User: Which surface does this antibody Fv cover on its target, a sigma-70 region 4 domain-containing protein from Halobacteria?

Target: MSQSQLPEFVGVRREDLDKLTDAERKAYVACRINGVGVREQARFSERSPGTVGNLLRRAEKKLDQRGDR

Starting binder: VH: QVQLQQSGPRLVRPSQTLSLTCAISGDSVSKDLLFWSWIRQSPSRGLEWLGRTLYYEEFYNDYAVSVKSRITVNPDTSRNQFTLQLNSVTPEDTALYYCARDSDDESSPIPGEFLYWGQGTLVTVSS VL: QSALTQPASVSGSPGQSITISCTGTSSDGGSIKYVNWYQQHPDKAPKVLLYEVSKRASGVSSRFSGSKSGNTASLTISGLQAEDQADYHCSSYARGNKAVFGGGTKLTVL

This is the structural model for those sequences.
Amino acid sequence: MSQSQLPEFVGVRREDLDKLTDAERKAYVACRINGVGVREQARFSERSPGTVGNLLRRAEKKLDQRGDR
Amino acid sequence: QVQLQQSGPRLVRPSQTLSLTCAISGDSVSKDLLFWSWIRQSPSRGLEWLGRTLYYEEFYNDYAVSVKSRITVNPDTSRNQFTLQLNSVTPEDTALYYCARDSDDESSPIPGEFLYWGQGTLVTVSS
Amino acid sequence: QSALTQPASVSGSPGQSITISCTGTSSDGGSIKYVNWYQQHPDKAPKVLLYEVSKRASGVSSRFSGSKSGNTASLTISGLQAEDQADYHCSSYARGNKAVFGGGTKLTVL
């Protein structure tokens, strides 16, 4: 069995963050790297929780393939 | 040779604000994807993580639920330091306070792997 | 109640091996996916020994090893020495990557 990265605490390389849009990167760093909740991040960014959730989904999709390719 | 040097008052009156500073040498508070934390230790609660700041293009903060309404962590790039402010203190905030920096493992930046610690500051909250 | 449970004290004689456990409590906080271990001598800051369950920090003796089975992590110290007498803390993560600590274990070297 090869040692693939685990999703929850698997690190994200700095170069992978450059692939995200500015909005996606801010949401991802706050909510996934730092661990701030989606509703709290929505308040800070003056966005809806649904918008923050969509940004995270897009970011995670873009980053999901960094270790599998 | 990362070193964290703490400073701040050691006696604080109830209802006042506790303020502590952690000065950094050998690294930068704005180095990408590094976590800088405040942790306290008391006989009754042991070690307790309070909050952190993280830089990537801008600073991101997070706080423990137990103190979230009262705490602020303030990074300062020009002085290369970060501060703890804890408002409305009570005697239950009496503790030994530490600042810490996480591991800089590039492949897995997991918060809460406290590699470097300041020397500690015992803060007593008393009338 | 601490999110992570450690025994309050452990003792051993020089040359022996000892193990300190760290168990996540039920659903509220202490999920044991990744565990870090810290050594703390009197009047000193904690010093990281192990991170990510079993990875030794730089300069830490191979006498210190870590493992995890289910919701319990273990720190094993082989070849016990007098200077190993200290407090040992485990830490892990609650929801939102918030660090949580065990109550600590005092190791006495007899």
């Amino acid at each position: 069995m090869s040692q693939s990265q685990l999703p929850e605490f698997v690190g994200v390389r700095r170069e992978d963050l450059d692939k995200l849009t500015d909005a996606e990167r801010k949401a991802y760093v706050a909510c996934r790297i730092n661990g701030v909740g989606v509703r709290e991040q929505a308040r800070f960014s003056e966005r809806s929780p649904g918008t923050v959730g969509n940004l995270l989904r897009r970011a995670e999709k873009k980053l999901d393939q960094r270790g599998d390719r | 040779q990362v070193q964290l040097q703490q400073s701040g008052p050691r006696l604080v009156r109830p209802s006042q604000t506790l303020s502590l500073t952690c000065a950094i040498s050998g690294d930068s508070v704005s180095k990408d994807l590094l976590f800088w934390s405040w942790i306290r230790q008391s006989p009754s609660r042991g070690l307790e993580w309070l909050g952190r700041t993280l830089y990537y293009e801008e600073f991101y903060n997070d706080y423990a639920v137990s103190v979230k309404s009262r705490i602020t962590v303030n990074p300062d790039t020009s002085r290369n330091q970060f501060t703890l402010q804890l408002n409305s203190v009570t005697p239950e905030d009496t503790a030994l306070y530490y600042c810490a920096r996480d591991s800089d493992d590039e492949s897995s930046p997991i918060p809460g792997e406290f590699l470097y610690w300041g020397q500690g500051t015992l803060v007593t909250v008393s009338s | 109640q601490s999110a992570l449970t450690q025994p309050a004290s452990v003792s051993g004689s020089p040359g022996q091996s000892i193990t300190i456990s760290c168990t996540g409590t039920s659903s509220d906080g202490g999920s044991i996916k990744y565990v870090n271990w810290y050594q703390q001598h009197p009047d000193k800051a904690p010093k990281v020994l192990l991170y990510e369950v079993s990875k030794r920090a730089s300069g830490v003796s191979s006498r210190f090893s870590g493992s995890k089975s289910g919701n319990t992590a273990s720190l094993t110290i082989s070849g016990l020495q007098a200077e190993d007498q200290a407090d040992y803390h485990c830490s892990s993560y609650a929801r939102g990557n918030k660090a949580v600590f065990g109550g600590g274990t005092k190791l006495t070297v007899l």

Advisor: It covers a helical patch and neighbouring loops, where hydrophobic Phe9, Leu17, Val29 and Ile33 lie among charged Arg14, Arg25, Lys26 and Glu40. All structures and binding outcomes here are computed predictions, not measurements. H: and L: mark the binder's heavy and light chains, target residues have no prefix, and numbering is sequential along each chain.

User: How does the candidate H:p.Glu58Gln/L:p.Asn97Gly compare with the parent sequence, meaning the best design so far?

Advisor: It is predicted to be strongly deleterious. In the parent sequence, H:Glu58 in CDR-H2 forms a salt bridge with Lys26, and L:Asn97 in CDR-L3 hydrogen-bonds to the Arg32 backbone. The swaps remove the charge and the amide behind those contacts, but the candidate has no reliable modelled position to show which loss matters more.

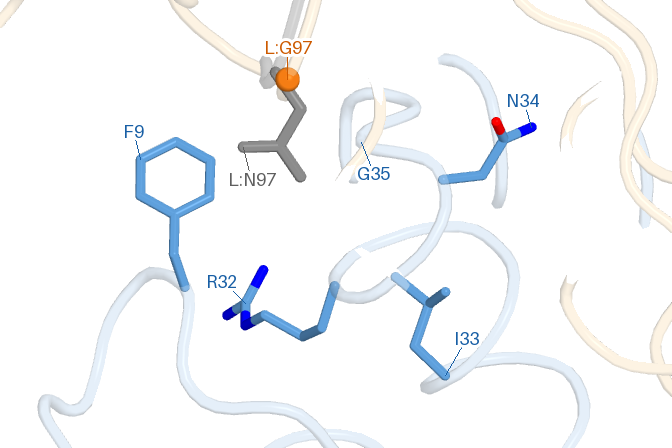
L:p.Asn97Gly is overlaid on the parent pose near Phe9, Arg32 and Ile33, with the old side chain gray, the new residue orange and target residues blue. Here and below, any dashes link polar atoms that lie close in one sampled model; some don't hold up in repeat predictions, and the text doesn't count them.

User: What about H:p.Glu57Ser/L:p.Lys33Glu?

Advisor: This pair is expected to hurt. H:Glu57 in CDR-H2 lies against Arg25 and pairs with its charge, which a short, neutral serine cannot do. L:Lys33 in CDR-L1 has no lasting target contact. The new placement is uncertain, so either swap could be responsible.

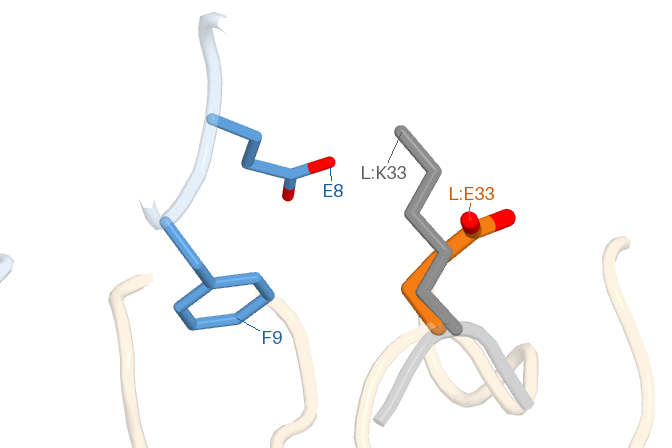
L:p.Lys33Glu is overlaid on the parent pose beside Glu8 and Phe9.

User: What does H:p.Tyr56Trp do?

Advisor: It is predicted to be harmful. H:Tyr56 in CDR-H2 nestles against Arg14, Leu17 and Arg25. The larger indole may not fit that space, though the candidate yields no dependable complex to confirm this.

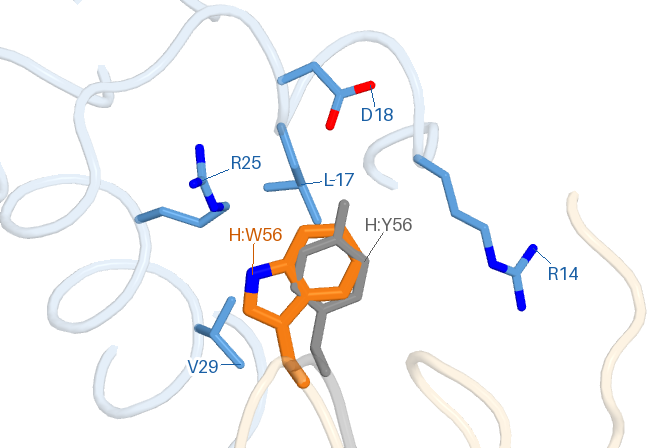
H:p.Tyr56Trp is overlaid on the parent pose among Arg14, Leu17 and Arg25.

User: And L:p.Asn97Gly alone?

Advisor: The swap is predicted to be deleterious. Glycine has no side chain to reach the Arg32 backbone and may loosen the loop; the binder's position becomes unclear. The penalty is smaller than with H:p.Glu58Gln included, suggesting that the glutamate contributes too.

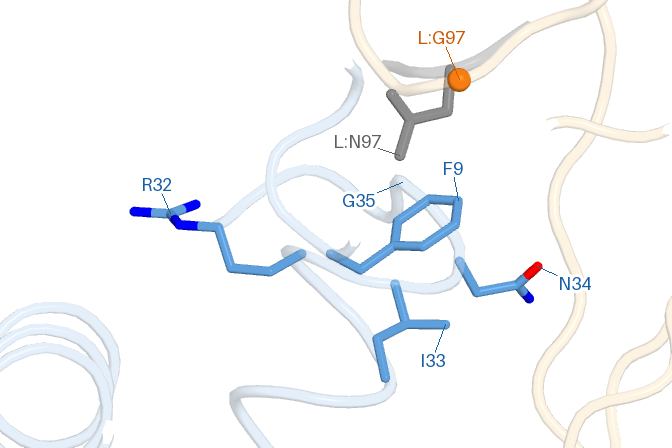
L:p.Asn97Gly is shown near Phe9, Arg32 and Ile33.

User: How does H:p.Leu33Val/H:p.Ile110Val fare?

Advisor: It is expected to hurt badly. H:Leu33 in CDR-H1 rests against Arg14 and Leu17, while H:Ile110 in CDR-H3 meets Phe9. Valine keeps both sites greasy but is a carbon smaller. Lost reach is a plausible cause, although no trustworthy arrangement emerges.

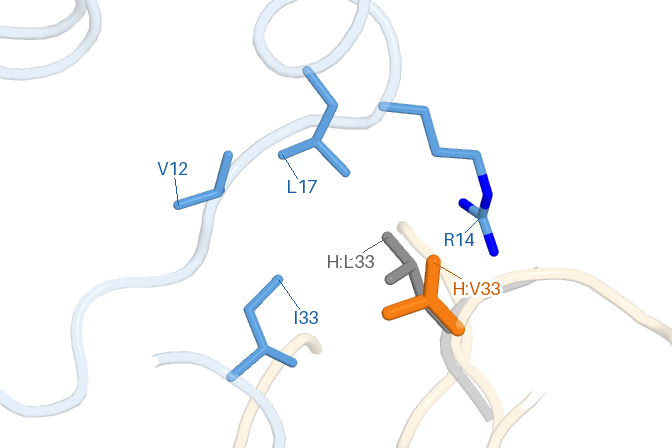
H:p.Leu33Val is overlaid on the parent pose near Val12, Arg14, Leu17 and Ile33.

User: What happens with H:p.Pro109Ile?

Advisor: It is predicted to be beneficial, and this candidate becomes the parent sequence. H:Pro109 in CDR-H3 only grazes Val12. Isoleucine packs against Val12 and Arg14 and makes a backbone-to-backbone hydrogen bond with Val12. Proline lacks a backbone NH, so the gain may come from the freed backbone as well as the hydrophobic side chain. Elsewhere, framework residue H:Asp62 shifts from Val36 to Gly35, and some hydrogen bonding to Asn34 disappears.

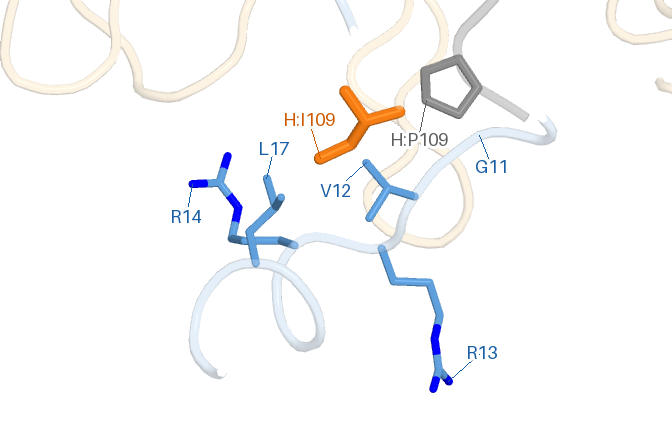
H:p.Pro109Ile is shown beside Val12, Arg13 and Arg14.

User: On that background, what about H:p.Arg52Asn/H:p.Tyr56Gln?

Advisor: Together they are predicted to be very harmful. In CDR-H2, H:Arg52 hydrogen-bonds to Asn34 and H:Tyr56 leans on Arg25. Asparagine shortens the first side chain, and glutamine removes the second's ring. Both contacts may suffer, but the modelled complex is too uncertain to tell.

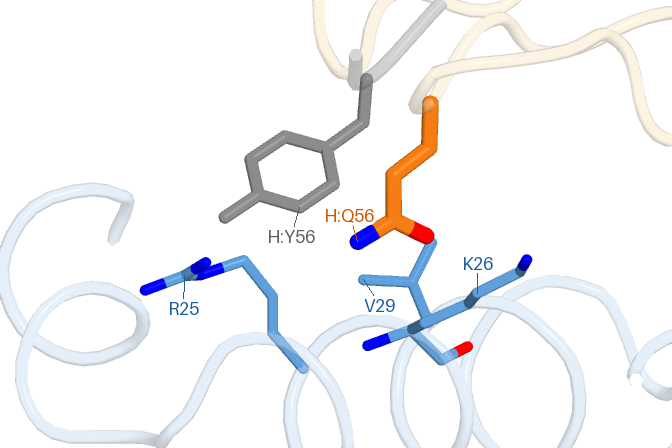
H:p.Tyr56Gln is shown with Arg25, Lys26 and Val29.

User: What is the prediction for H:p.Glu57Lys/H:p.Pro111Val?

Advisor: The pair is expected to hurt considerably. H:Glu57 sits near the similarly charged Asp22, but lysine ends up against positive Arg25, probably trading one repulsion for another. In CDR-H3, H:Pro111 brushes Phe9 and Ile33, whereas valine brushes only Ile33. A backbone hydrogen bond between L:Gly96 and Gly35 also goes.

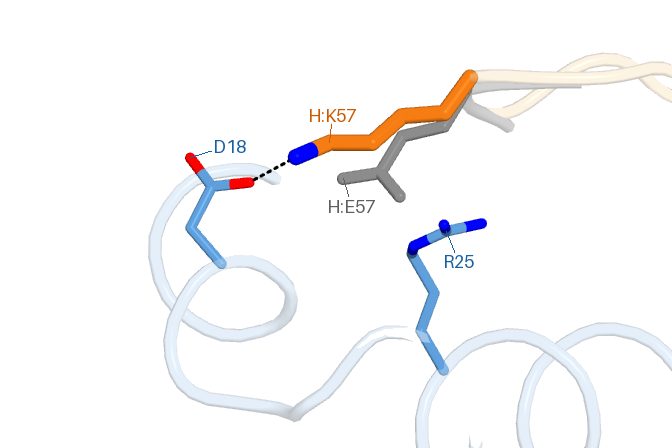
H:p.Glu57Lys is shown near Asp18 and Arg25, with the old binder overlaid on the new pose.

User: And H:p.Ser108Ile/L:p.Ala99Val?

Advisor: This candidate is predicted to be neutral, so the parent sequence stays. H:Ser108 in CDR-H3 skims Val10, Gly11 and Val12, and isoleucine settles onto Gly11. Neither L:Ala99 nor its replacement engages the target steadily. New contacts elsewhere, including a backbone bond from H:Ser107 to Arg14, may be offset by losses such as the L:Gly96 bond to Gly35.

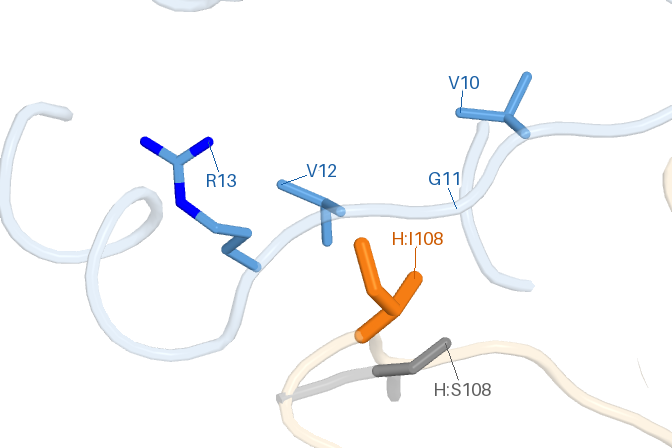
H:p.Ser108Ile is shown alongside Val10, Gly11 and Val12.

User: How about H:p.Glu106Gly/H:p.Ile109Val?

Advisor: It is predicted to be harmless but no improvement, and is not kept. Glycine gives up the salt bridge from H:Glu106 in CDR-H3 to Arg14, while H:Ser107 gains a backbone bond to that arginine. H:Val109 packs against Ile33 instead of Val12 and Arg14, yet retains the Val12 backbone bond. Backbone pairing may be what holds this loop in place.

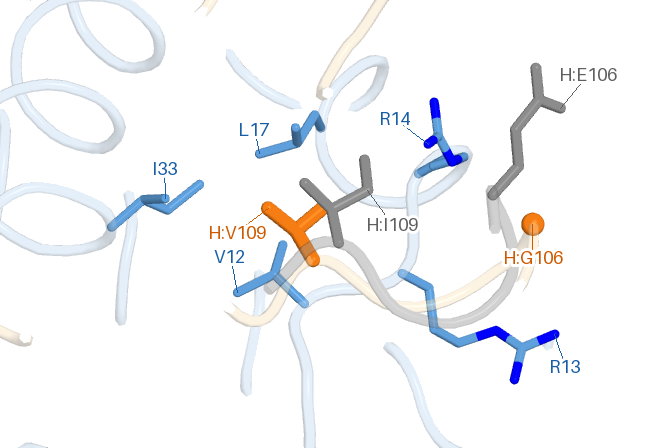
H:p.Glu106Gly/H:p.Ile109Val is shown with Val12, Arg14 and Ile33.

User: What comes of H:p.Glu57Lys/L:p.Asn97Gly?

Advisor: A severely deleterious effect is predicted. L:Asn97 now touches Phe9 and hydrogen-bonds to the Arg32 and Ile33 backbones, work that needs a side chain. H:Lys57 would remove the like-charge pairing with Asp22 but bring positive charge toward Arg25. With no settled placement, these remain inferences.

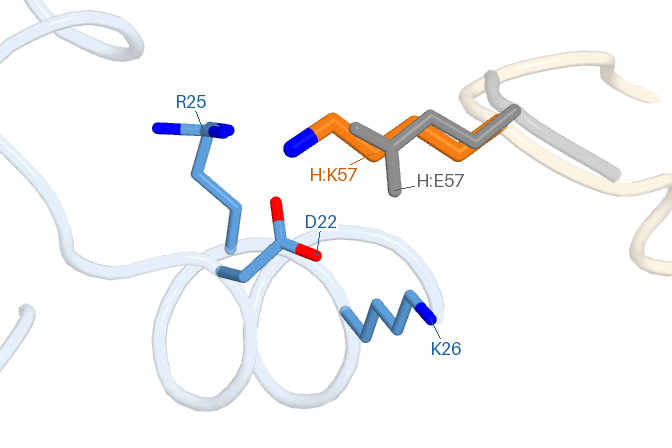
H:p.Glu57Lys is overlaid on the parent pose near Asp22, Arg25 and Lys26.

User: What does H:p.Tyr56Glu do?

Advisor: It is expected to hurt. Glutamate keeps tyrosine's packing against Arg25 and adds a salt bridge, so the contacts alone don't explain the result. Since tryptophan also loses ground, as does glutamine in a pair, the site may prefer tyrosine's particular size and shape.

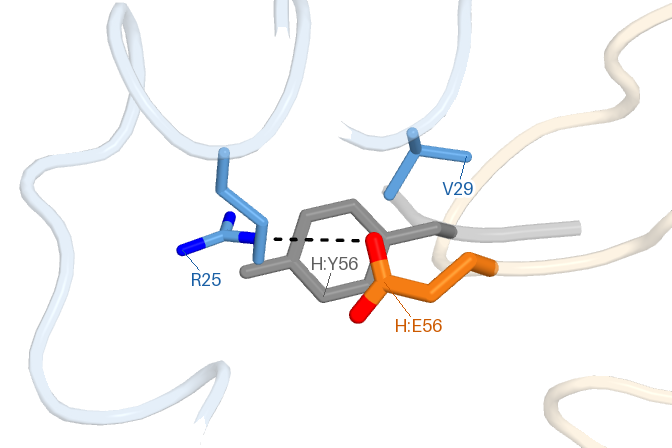
H:p.Tyr56Glu is shown beside Arg25 and Val29.

User: And H:p.Glu57Gln/L:p.Asn97Met?

Advisor: These swaps are predicted to be highly harmful. Glutamine removes the H:Glu57 charge near Asp22. Methionine could still offer Phe9 a hydrophobic surface, but cannot donate asparagine's hydrogen bonds to Arg32 and Ile33. That fits the glycine results, although the swaps are not separated and the binder cannot be placed reliably.

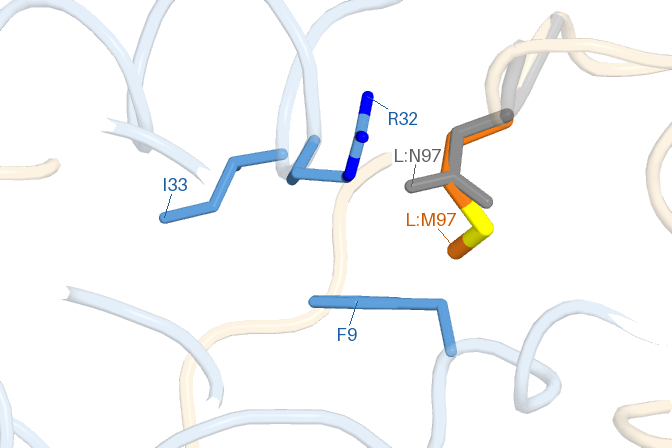
L:p.Asn97Met is overlaid on the parent pose near Phe9, Arg32 and Ile33.

User: How does H:p.Asp32Thr/H:p.Glu106Asp fare?

Advisor: It is predicted to be deleterious. Both original acids form salt bridges with Arg14. Threonine in CDR-H1 preserves only a backbone hydrogen bond to it, and the shorter H:Asp106 hardly reaches it. Leaving Arg14 without either charge partner may explain the decline, though the L:Gly96 bond to Gly35 is lost too.

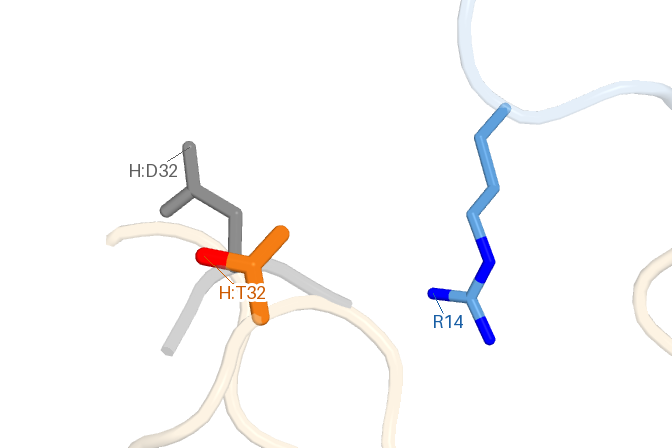
H:p.Asp32Thr is shown next to Arg14.

User: What about H:p.Glu106Pro/H:p.Leu115Gln?

Advisor: This pair is expected to help, and both swaps enter the parent sequence. H:Pro106 exchanges the Arg14 salt bridge for a backbone-to-backbone hydrogen bond, perhaps because its ring steadies the loop with a carbonyl facing the target. Also in CDR-H3, neither H:Leu115 nor glutamine makes a persistent target contact, but an indirect contribution remains possible.

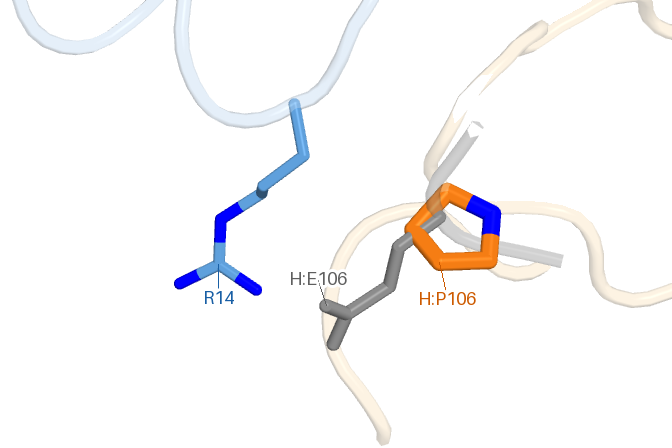
H:p.Glu106Pro is shown next to Arg14.

User: What happens with H:p.Phe59Trp?

Advisor: It is predicted to be helpful and is carried forward. Neither aromatic residue at this CDR-H2 position contacts the target steadily, although H:Pro111 now packs against Ile33. The effect may be indirect, through loop support; the contacts give no clear explanation.

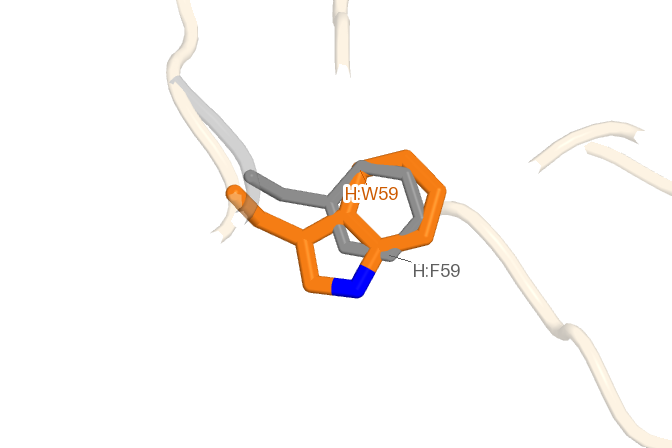
H:p.Phe59Trp is shown with no target residue close enough to draw.

User: And H:p.Leu54Met?

Advisor: The swap is predicted to be harmful. H:Leu54 in CDR-H2 lightly touches Val29 and Asn34, and methionine only Val29. Nearby, H:Tyr56 loses a hydrogen bond to Asp18, H:Tyr60 leaves Lys26, and H:Asp62 leaves Asn34, despite other gains at Arg14 and Asn34. Branched leucine may position its neighbours better than flexible methionine.

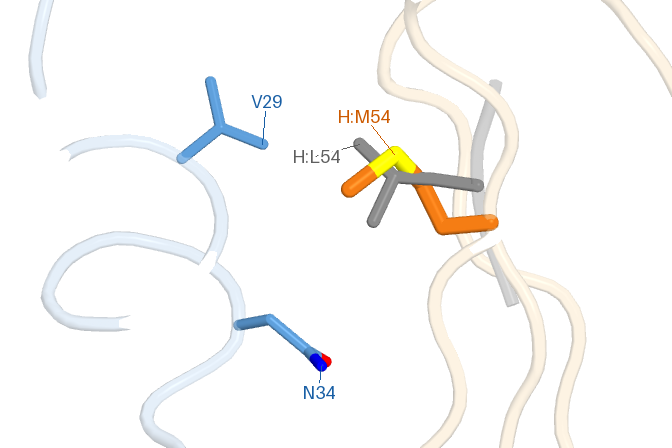
H:p.Leu54Met is shown near Val29 and Asn34.

User: Which design is best overall?

Advisor: The one carrying H:p.Phe59Trp/H:p.Glu106Pro/H:p.Pro109Ile/H:p.Leu115Gln. It is predicted to be far better than the start, with a confidently modelled interface.

Its sequence: VH: QVQLQQSGPRLVRPSQTLSLTCAISGDSVSKDLLFWSWIRQSPSRGLEWLGRTLYYEEWYNDYAVSVKSRITVNPDTSRNQFTLQLNSVTPEDTALYYCARDSDDPSSIIPGEFQYWGQGTLVTVSS VL: QSALTQPASVSGSPGQSITISCTGTSSDGGSIKYVNWYQQHPDKAPKVLLYEVSKRASGVSSRFSGSKSGNTASLTISGLQAEDQADYHCSSYARGNKAVFGGGTKLTVL

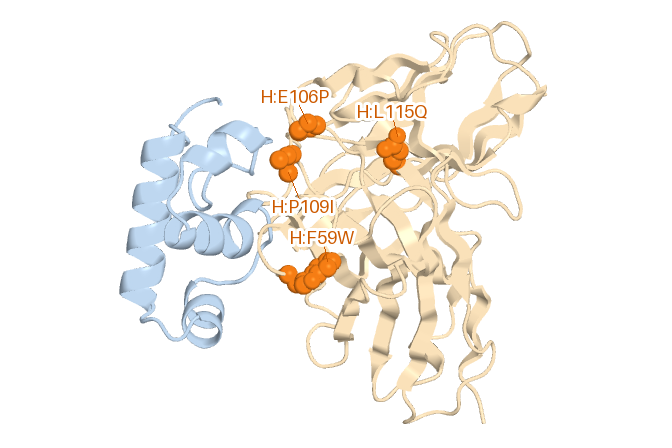
The whole final complex is shown with the target pale blue, the binder pale orange and side chains differing from the start as orange spheres.

User: What does this target want from a binder?

Advisor: The predictions favor a CDR-H3 that pairs with the target's backbone at Val12 and Arg14. That means a branched hydrophobic residue such as H:Ile109, plus H:Pro106, whose benefit appears only in combination with H:Gln115. Around Arg14 and Leu17, they favor an acid at H:Asp32 and close packing from H:Leu33 and H:Tyr56. Acidic H:Glu57 and H:Glu58 meet Arg25 and Lys26, while the small amide of L:Asn97 bonds to the Arg32 and Ile33 backbones. H:Leu54 and H:Trp59 seem to provide indirect support. Aromatic H:Phe35 and H:Tyr60 cover Ile33 and Val29 respectively, though no candidate varies them.

The predictions argue against replacing H:Tyr56 or L:Asn97, and against proline in place of H:Ile109. Less directly, paired swaps warn against putting lysine beside Arg25, neutralizing H:Glu58, stripping Arg14 of its acidic partners, or trimming H:Leu33 and H:Ile110 together.